# Design review: a minibinder against a DUF4304 domain-containing protein

The target is a bacterial DUF4304 domain-containing protein.

Target sequence: MVASPAKLMNKAIKAELIPALSAAGFAGKHPRFQRFSGGRIHFLSINQNKMGTAFFLEFGHHPRGEKLTAWGEVVPEEKLMLEHVLFTERARLQARKNGYNSMEEDWFSFGAFGPDLAEYSALASSVAGMLPQIEDWFAHQTEGPNVSLNGP

Starting binder sequence: MMSKKEFKEKLEELIKKAEEEDLDEEEFAELISEVADELKKEGKINEEMMSFIYDAVFYEDDIVRQLD

Predicted starting complex, target first:
């Protein structure tokens, strides 16, 4: 019995994509990563659909320090996560540029791949090769060919 | 604007509905968008709360915990 597409994709992500994130200074545990840069925290998550057939990357940044919530509660810096960045201020990396209403076919799809790790590794390497677009977004808020804002 | 308790209960209701109807992520996102738009139009949520609702699709456990 061969491993599922989700297991093969996760193996490829761990082998090809996560090392590239680490080289860029991100720390954490799949699927959530963070780094500190320029007085800000950069958050990144690898979001896979429930079916285990596609994924995209979501990322955003927040000033260092604490956050005051809509109800007046204080979240200390060490508990901040991507979700504390407003949804409309986050961006995502996908195979086709689209926002929150993107469909699974816009994401990095692997459900139709065969049982050989090679296709999954190629996809993970391709995504790692798009990391400069994420860096451009963090630096300049630039939307690249694969990077768009979440909101309308 | 909804209280934190009212908001948490509404979010839990949406999550439960998605589970009961076995919605996939696209179907759940559609439901979330409709509810969030309606609540925003009625003045019951602000942008941050709207953001929490959108996050239910991929971050539901974390979002619910933040509302404890």
């Amino acid at each position: 019995m061969v491993a599922s597409p989700a297991k093969l994709m996760n193996k490829a992500i761990k082998a090809e994509l996560i090392p590239a994130l680490s080289a860029a200074g991100f720390a954490g545990k799949h699927p959530r990563f963070q780094r500190f840069s320029g007085g800000r925290i950069h958050f990144l998550s690898i979001n896979q659909n429930k079916m285990g057939t596609a994924f995209f990357l979501e990322f955003g940044h927040h000033p260092r320090g604490e956050k005051l919530t809509a109800w007046g509660e204080v979240v200390p810096e060490e508990k901040l996560m991507l979700e504390h960045v407003l949804f409309t201020e986050r961006a995502r990396l996908q195979a086709r540029k689209n926002g929150y209403n993107s469909m699974e076919e816009d994401w990095f799809s692997f459900g139709a791949f065969g049982p050989d790790l090679a296709e999954y590794s190629a996809l993970a390497s391709s995504v790692a090769g798009m990391l400069p677009q994420i860096e451009d977004w963090f630096a300049h808020q630039t939307e690249g060919p694969n990077v768009s804002l979440n909101g309308p | 604007m909804m209280s934190k308790k009212e908001f948490k209960e509404k979010l839990e209701e949406l999550i439960k509905k998605a589970e009961e109807e076995d919605l996939d992520e696209e179907e759940f996102a559609e439901l979330i968008s409709e509810v969030a738009d309606e609540l925003k139009k009625e003045g019951k949520i602000n942008e941050e709360m709207m953001s929490f609702i959108y996050d239910a699709v991929f971050y539901e456990d974390d979002i619910v915990r933040q509302l404890d």

All structures and effects on binding described here are computed predictions, and none has been tested experimentally.

## Step 1: Glu48 to Lys, Tyr54 to Glu, Phe58 to Pro, Asp62 to Glu

With these changes, the binder is predicted to bind far more loosely than the starting design, which remains the template, meaning the best design so far. The variant has no reliable pose. In the template's third helix, Glu48 hydrogen-bonds to the backbone of target Ala70, while Tyr54 and Phe58 cover target aromatics. Lost packing and a helix-breaking proline are plausible causes.

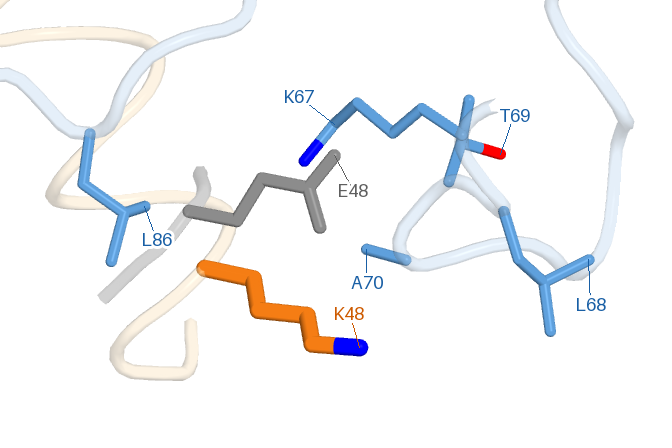
Glu48 to Lys, overlaid on the earlier pose near target Thr69 and Ala70, with the old side chain gray, the new one orange and target residues blue. Each close-up shows one of several predicted models, with close polar atoms joined by dashes; the discussion ignores those that don't recur across predictions.

## Step 2: Lys4 to Tyr, Tyr59 to Thr, Ile63 to Leu, Leu67 to Phe

These changes are expected to weaken the complex greatly. The template's Tyr59 rests against target Arg32, Ser45 and Glu83 and hydrogen-bonds to Asn47 and Glu58. Threonine is probably too short to do this, but the variant cannot be placed with confidence, and any of the changes may contribute.

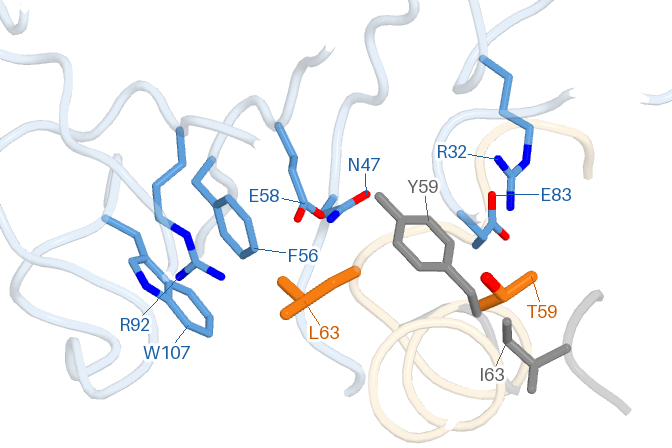
Tyr59 to Thr and Ile63 to Leu, overlaid on the earlier pose near target Asn47, Glu58 and Glu83.

## Step 3: Met2 to Phe, Lys4 to Glu, Asn46 to Trp, Met49 to Trp

In this variant, the modelled interaction is strongly disfavoured. The original residues all lie by target Ala70 or Trp71, and binder Lys4 forms a salt bridge with target Glu73. No dependable pose emerges, so crowding by the new rings and repulsion from the reversed charge are only inferences.

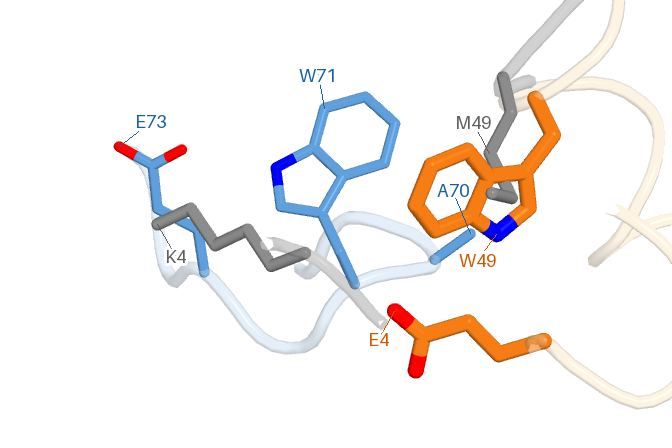
Met49 to Trp and Lys4 to Glu, with target Ala70, Trp71 and Glu73.

## Step 4: Glu12 to Leu, Glu26 to Asn

This pair strengthens predicted binding, and the variant becomes the template. Binder position 12 has no lasting target contact before or after. In the second helix, Asn26 still lies against target Met103 but lacks glutamate's hydrogen bond to the Glu104 backbone. These contacts do not explain the gain.

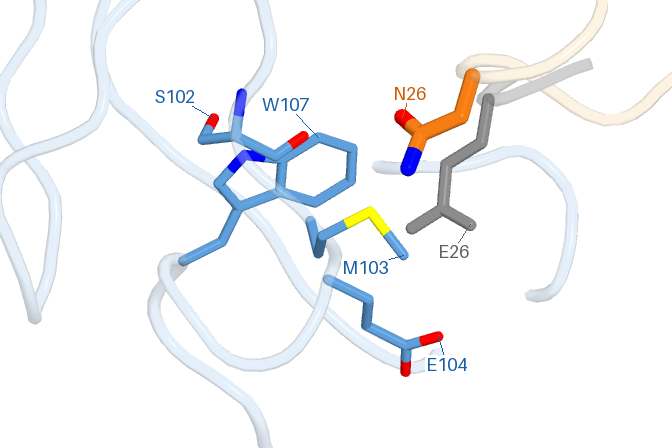
Glu26 to Asn, with target Met103 and Glu104.

## Step 5: Glu25 to Gln, Tyr59 to Asn

Predicted affinity falls below the template's. Binder residue 25 leaves target Asn49 and Lys50 and only grazes Ser102 through Glu104. Binder Asn59 hydrogen-bonds to target Glu58 and Arg92 but loses the ring's packing and the bond to Asn47. Binder Asp22 and Leu23 also release target Lys50, and binder Tyr54 leaves target Tyr100, so the cost may be spread over several sites.

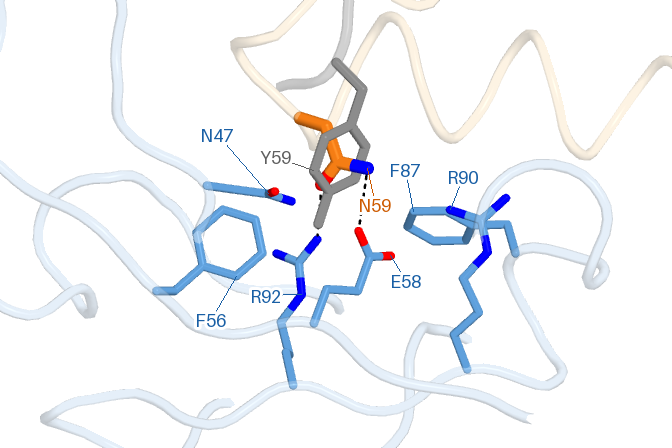
Tyr59 to Asn, with the old binder overlaid on the new pose near target Asn47, Glu58 and Arg92.

## Step 6: Asn26 to Val, Ala29 to Ser, Glu48 to His, Asp62 to Met

Once these changes are made, the binder is expected to hold the target much more loosely. Methionine cannot form the salt bridge that binder Asp62 makes with target Arg32, and histidine may fit poorly where Glu48 meets target Thr69, Ala70 and Leu86. The pose is too uncertain to confirm either idea.

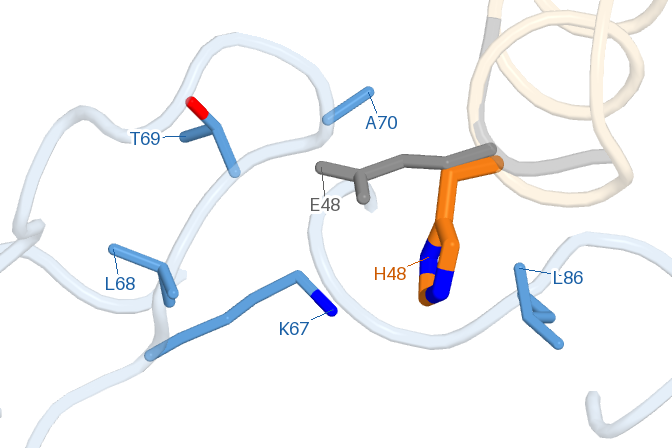
Glu48 to His, with target Thr69, Ala70 and Leu86.

## Step 7: Met1 to Glu, Asp22 to Arg, Glu48 to Gly, Phe58 to Ala

This set is expected to weaken the complex severely. No trustworthy pose results, but the template suggests reasons. Arginine puts a positive charge where Asp22 pairs with target Lys50, glycine may loosen the third helix, and alanine removes the ring lying against target Asn47, Phe56 and Trp107.

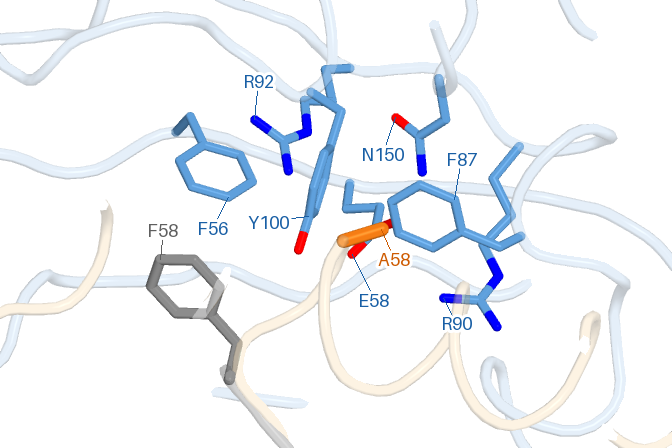
Phe58 to Ala, overlaid on the earlier pose near target Phe56 and Phe87.

## Step 8: Phe52 to Ile, Gln66 to Ile

The modelled interaction is essentially unaffected, and the template stays. Binder Ile52 packs against target Trp71, which phenylalanine only brushes. Binder Ile66 trades a hydrogen bond to target His84 for packing against Met81 and His84, while binder Tyr54 loses target Tyr100. Gains and losses may cancel.

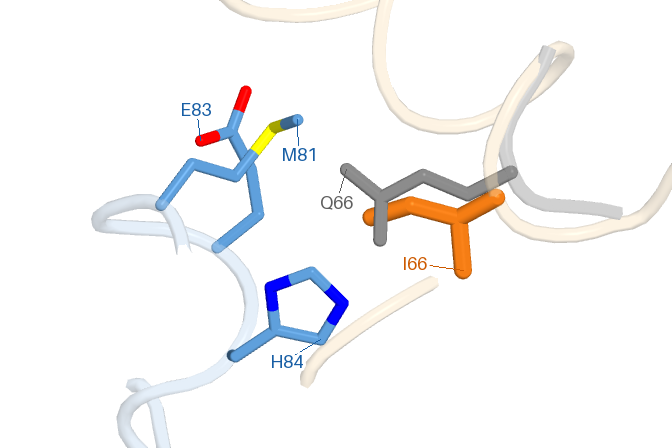
Gln66 to Ile, with target Met81, Glu83 and His84.

## Step 9: Glu25 to Thr, Asn26 to Asp, Phe58 to Asn, Gln66 to Ile

Together these changes strengthen predicted binding, and all enter the template. Binder Thr25 exchanges target Asn49 and Lys50 for a hydrogen bond to Glu104 and packing against Glu104 and Trp107. Binder Asp26 keeps target Met103 and restores the bond to the Glu104 backbone, while binder Ile66 lies across target Met81, Glu83 and His84.

These gains appear to outweigh the losses: binder Asn58 retains only target Phe56, and binder Leu23 loses its backbone bond to target Lys50. No single change can take the credit.

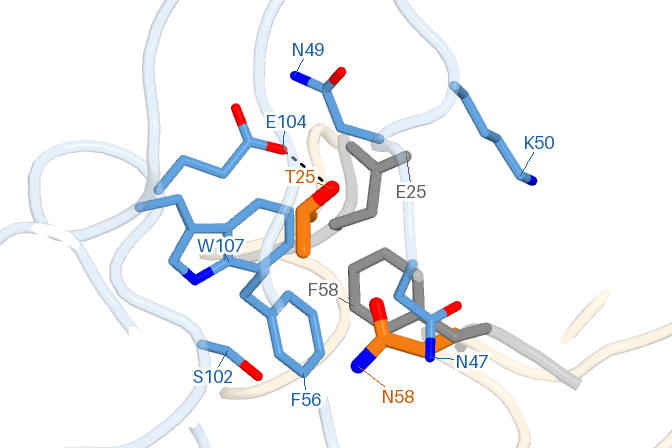
Glu25 to Thr and Phe58 to Asn, with target Lys50, Phe56, Glu104 and Trp107.

## Step 10: Phe7 to Asn, Phe52 to Tyr, Asp62 to Ser

Computed affinity drops far below the template's. The template's Phe7 and Phe52 both lean on target Trp71, and its Asp62 pairs with target Arg32. A small polar asparagine seems a poor substitute for a ring beside tryptophan, although without a credible pose this step cannot separate the changes.

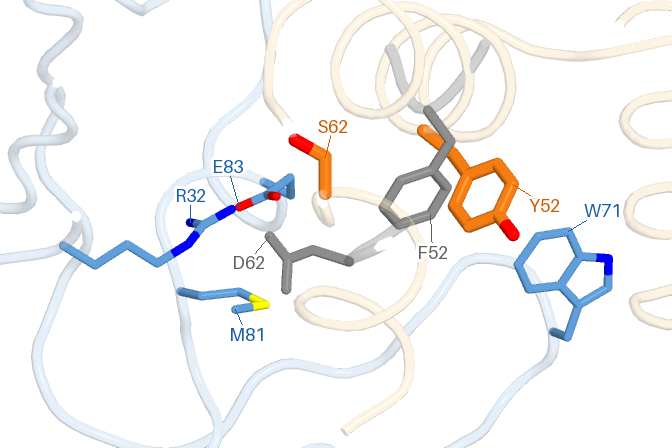
Asp62 to Ser and Phe52 to Tyr, overlaid on the earlier pose near target Arg32, Trp71 and Glu83.

## Step 11: Phe7 to Asn, Arg65 to Glu

With this pair in place, the binder is predicted to bind far more loosely, and its placement is again unresolved. Binder Arg65 has no persistent target contact in the template, so suspicion falls on Phe7 to Asn, shared with step 10. The ring may both cover target Trp71 and support the binder's fold.

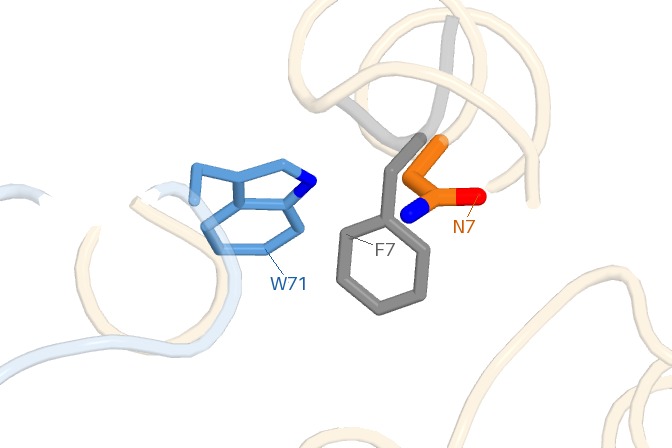
Phe7 to Asn, overlaid on the earlier pose beside target Trp71.

## Step 12: Tyr54 to Phe, Ile66 to Gln

These changes are expected to weaken the complex sharply. Binder Phe54 still meets target Phe87, while Gln66 gives up isoleucine's packing for a hydrogen bond to target His84. Binder Thr25, Glu47 and Tyr59 lose packing against target Trp107, Leu86 and Glu58, respectively. Nonpolar bulk at position 66 may matter here, but it brings no net gain in step 8, and the missing Tyr54 hydroxyl could also be responsible.

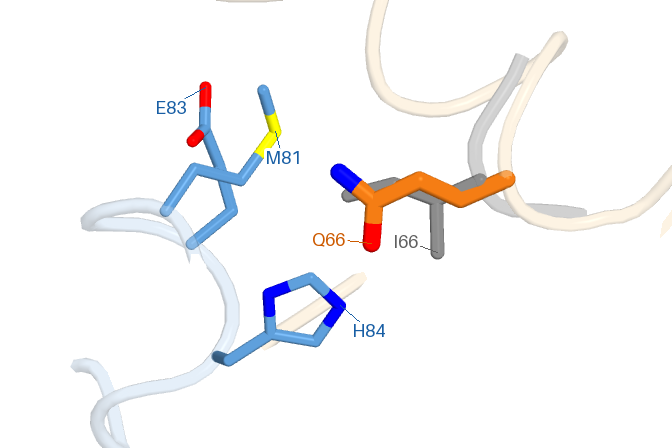
Ile66 to Gln, with target Met81, Glu83 and His84.

## Step 13: Tyr54 to Glu, Asp55 to Pro, Asn58 to Gln

The computed interaction is heavily disfavoured in this variant. Binder Glu54 still touches target Phe87, but Pro55 loses aspartate's salt bridge to target Arg90 and its contact with Glu83, and binder Gln58 leaves target Phe56. Binder Phe52 shifts from target Trp71 to Glu83, and binder Tyr59 leaves target Arg32 and Ser45. Proline plausibly distorts the third helix.

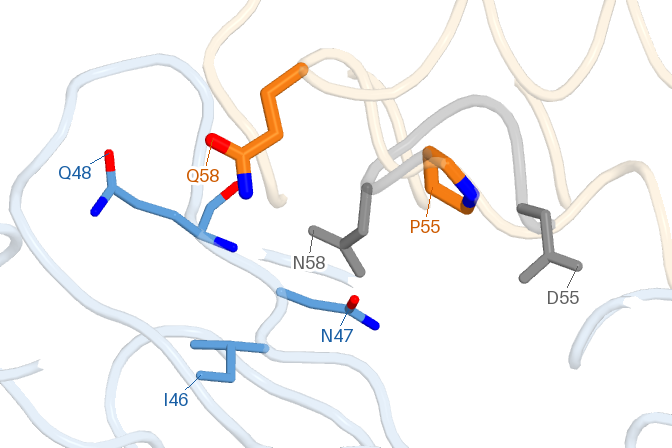
Asn58 to Gln and Asp55 to Pro, with the old binder overlaid on the new pose near target Ile46, Asn47 and Gln48.

## Step 14: Met2 to Ile, Phe7 to Tyr, Tyr59 to Thr, Asp62 to Arg

This combination greatly weakens predicted binding. Binder positions 2 and 7 keep their contacts with target Trp71, whereas Thr59 and Arg62 disengage, and the second helix loses packing against target Met103 and Trp107. Likely causes are the vacated Tyr59 site and a positive charge replacing the partner of target Arg32.

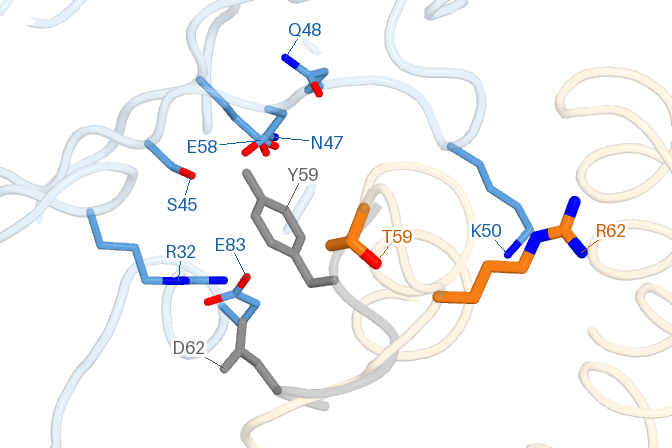
Tyr59 to Thr and Asp62 to Arg, with target Arg32, Asn47, Glu58 and Glu83.

## Step 15: Phe7 to Tyr, Glu48 to Leu, Tyr59 to Gln

Predicted affinity is far lower than the template's, and no convincing pose is found. Leucine's side chain cannot reproduce the hydrogen bond from binder Glu48 to target Ala70, and glutamine lacks the flat ring of Tyr59. Either could matter, as could the added hydroxyl at binder position 7.

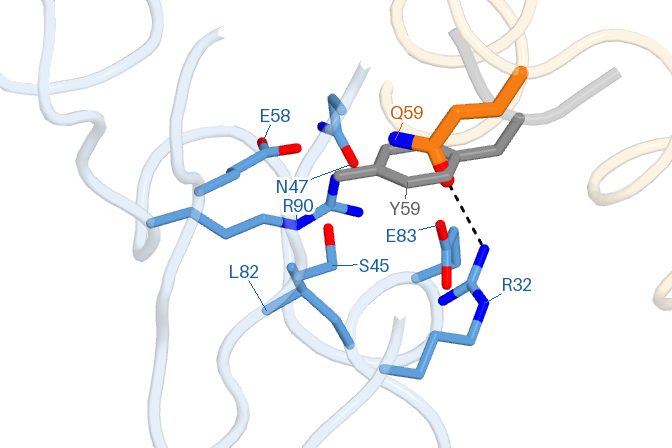
Tyr59 to Gln, with target Arg32, Ser45, Asn47 and Glu58.

## Step 16: Met2 to Phe, Tyr59 to Lys, Leu67 to Trp

Carrying these changes, the binder is modelled to bind much more loosely. Binder Lys59 forms salt bridges with target Glu58 and Glu83 but also approaches Arg32 and Arg90, suggesting that this site of mixed charge suits a neutral ring better. Binder Trp67 loses leucine's contact with target Trp71, although Phe2 keeps the backbone bond to it.

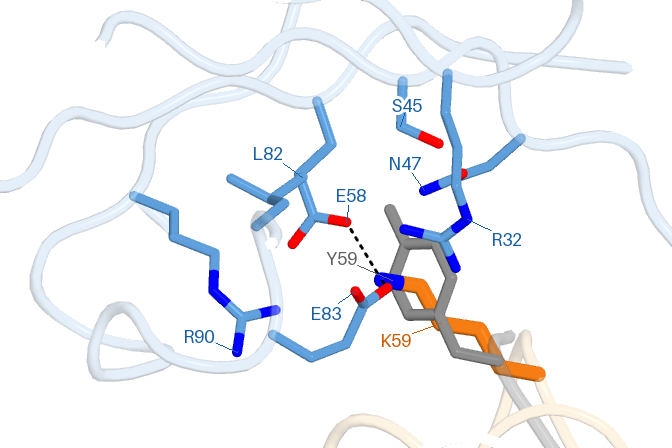
Tyr59 to Lys, with target Arg32, Glu58, Glu83 and Arg90.

## Step 17: Lys10 to Ile, Phe52 to Tyr, Asp62 to Ser

These changes are expected to strengthen the complex, and they are carried forward. Binder Ser62 gives up the salt bridge to target Arg32 but replaces a like-charge approach to Glu83 with a hydrogen bond, which may be a favourable trade. Binder Tyr52 stays against target Trp71, binder Met1 settles against target Ala70, and position 10 makes no steady contact either way.

Step 10 has the same Tyr52 and Ser62, which further implicates Phe7 to Asn there, though an indirect benefit from Ile10 remains possible.

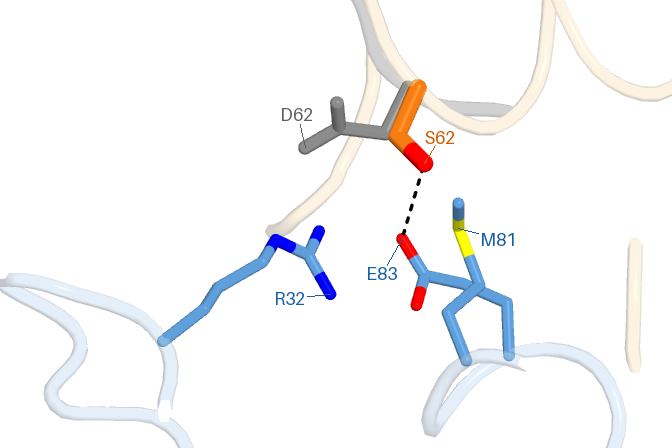
Asp62 to Ser, with target Arg32, Met81 and Glu83.

## The resulting design

The step 17 variant is the best overall, with predicted binding far stronger than at the start. It carries Lys10 to Ile, Glu12 to Leu, Glu25 to Thr, Glu26 to Asp, Phe52 to Tyr, Phe58 to Asn, Asp62 to Ser and Gln66 to Ile, and its interface is modelled with confidence.

Final binder sequence: MMSKKEFKEILLELIKKAEEEDLDTDEFAELISEVADELKKEGKINEEMMSYIYDAVNYEDSIVRILD

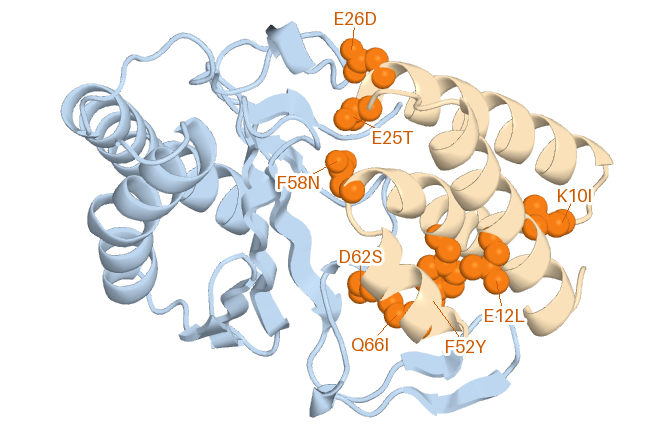
The whole final complex, with the target pale blue, the binder pale orange and side chains that differ from the start as orange spheres.

## What this target wants from a binder

Every step combines changes, so preferences at single positions are inferences. The predictions favour a largely nonpolar surround for target Trp71, supplied by binder Phe7, Met49, Tyr52 and Leu67. At its edge, binder Lys4 pairs with target Glu73, and binder Glu48 bonds to the backbone of target Ala70.

In the centre, they favour tyrosine at binder position 59, combining ring packing with hydrogen bonds to target Asn47 and Glu58. An intact third helix presents Ser51 and Tyr54 to target Phe87 and an acidic Asp55 to target Arg90. Binder position 58 need not be aromatic.

On the flanks, the favoured design places short polar Thr25 and acidic Asp26 at the patch formed by target Met103, Glu104 and Trp107. It sets neutral Ser62 beside target Glu83 and nonpolar Ile66 against target Met81 and His84.

The predictions argue against replacing binder Phe7, Glu48, Tyr54 or Tyr59, putting proline in the third helix, reversing the charge at positions 4, 22 or 62, and crowding target Trp71 with added tryptophans.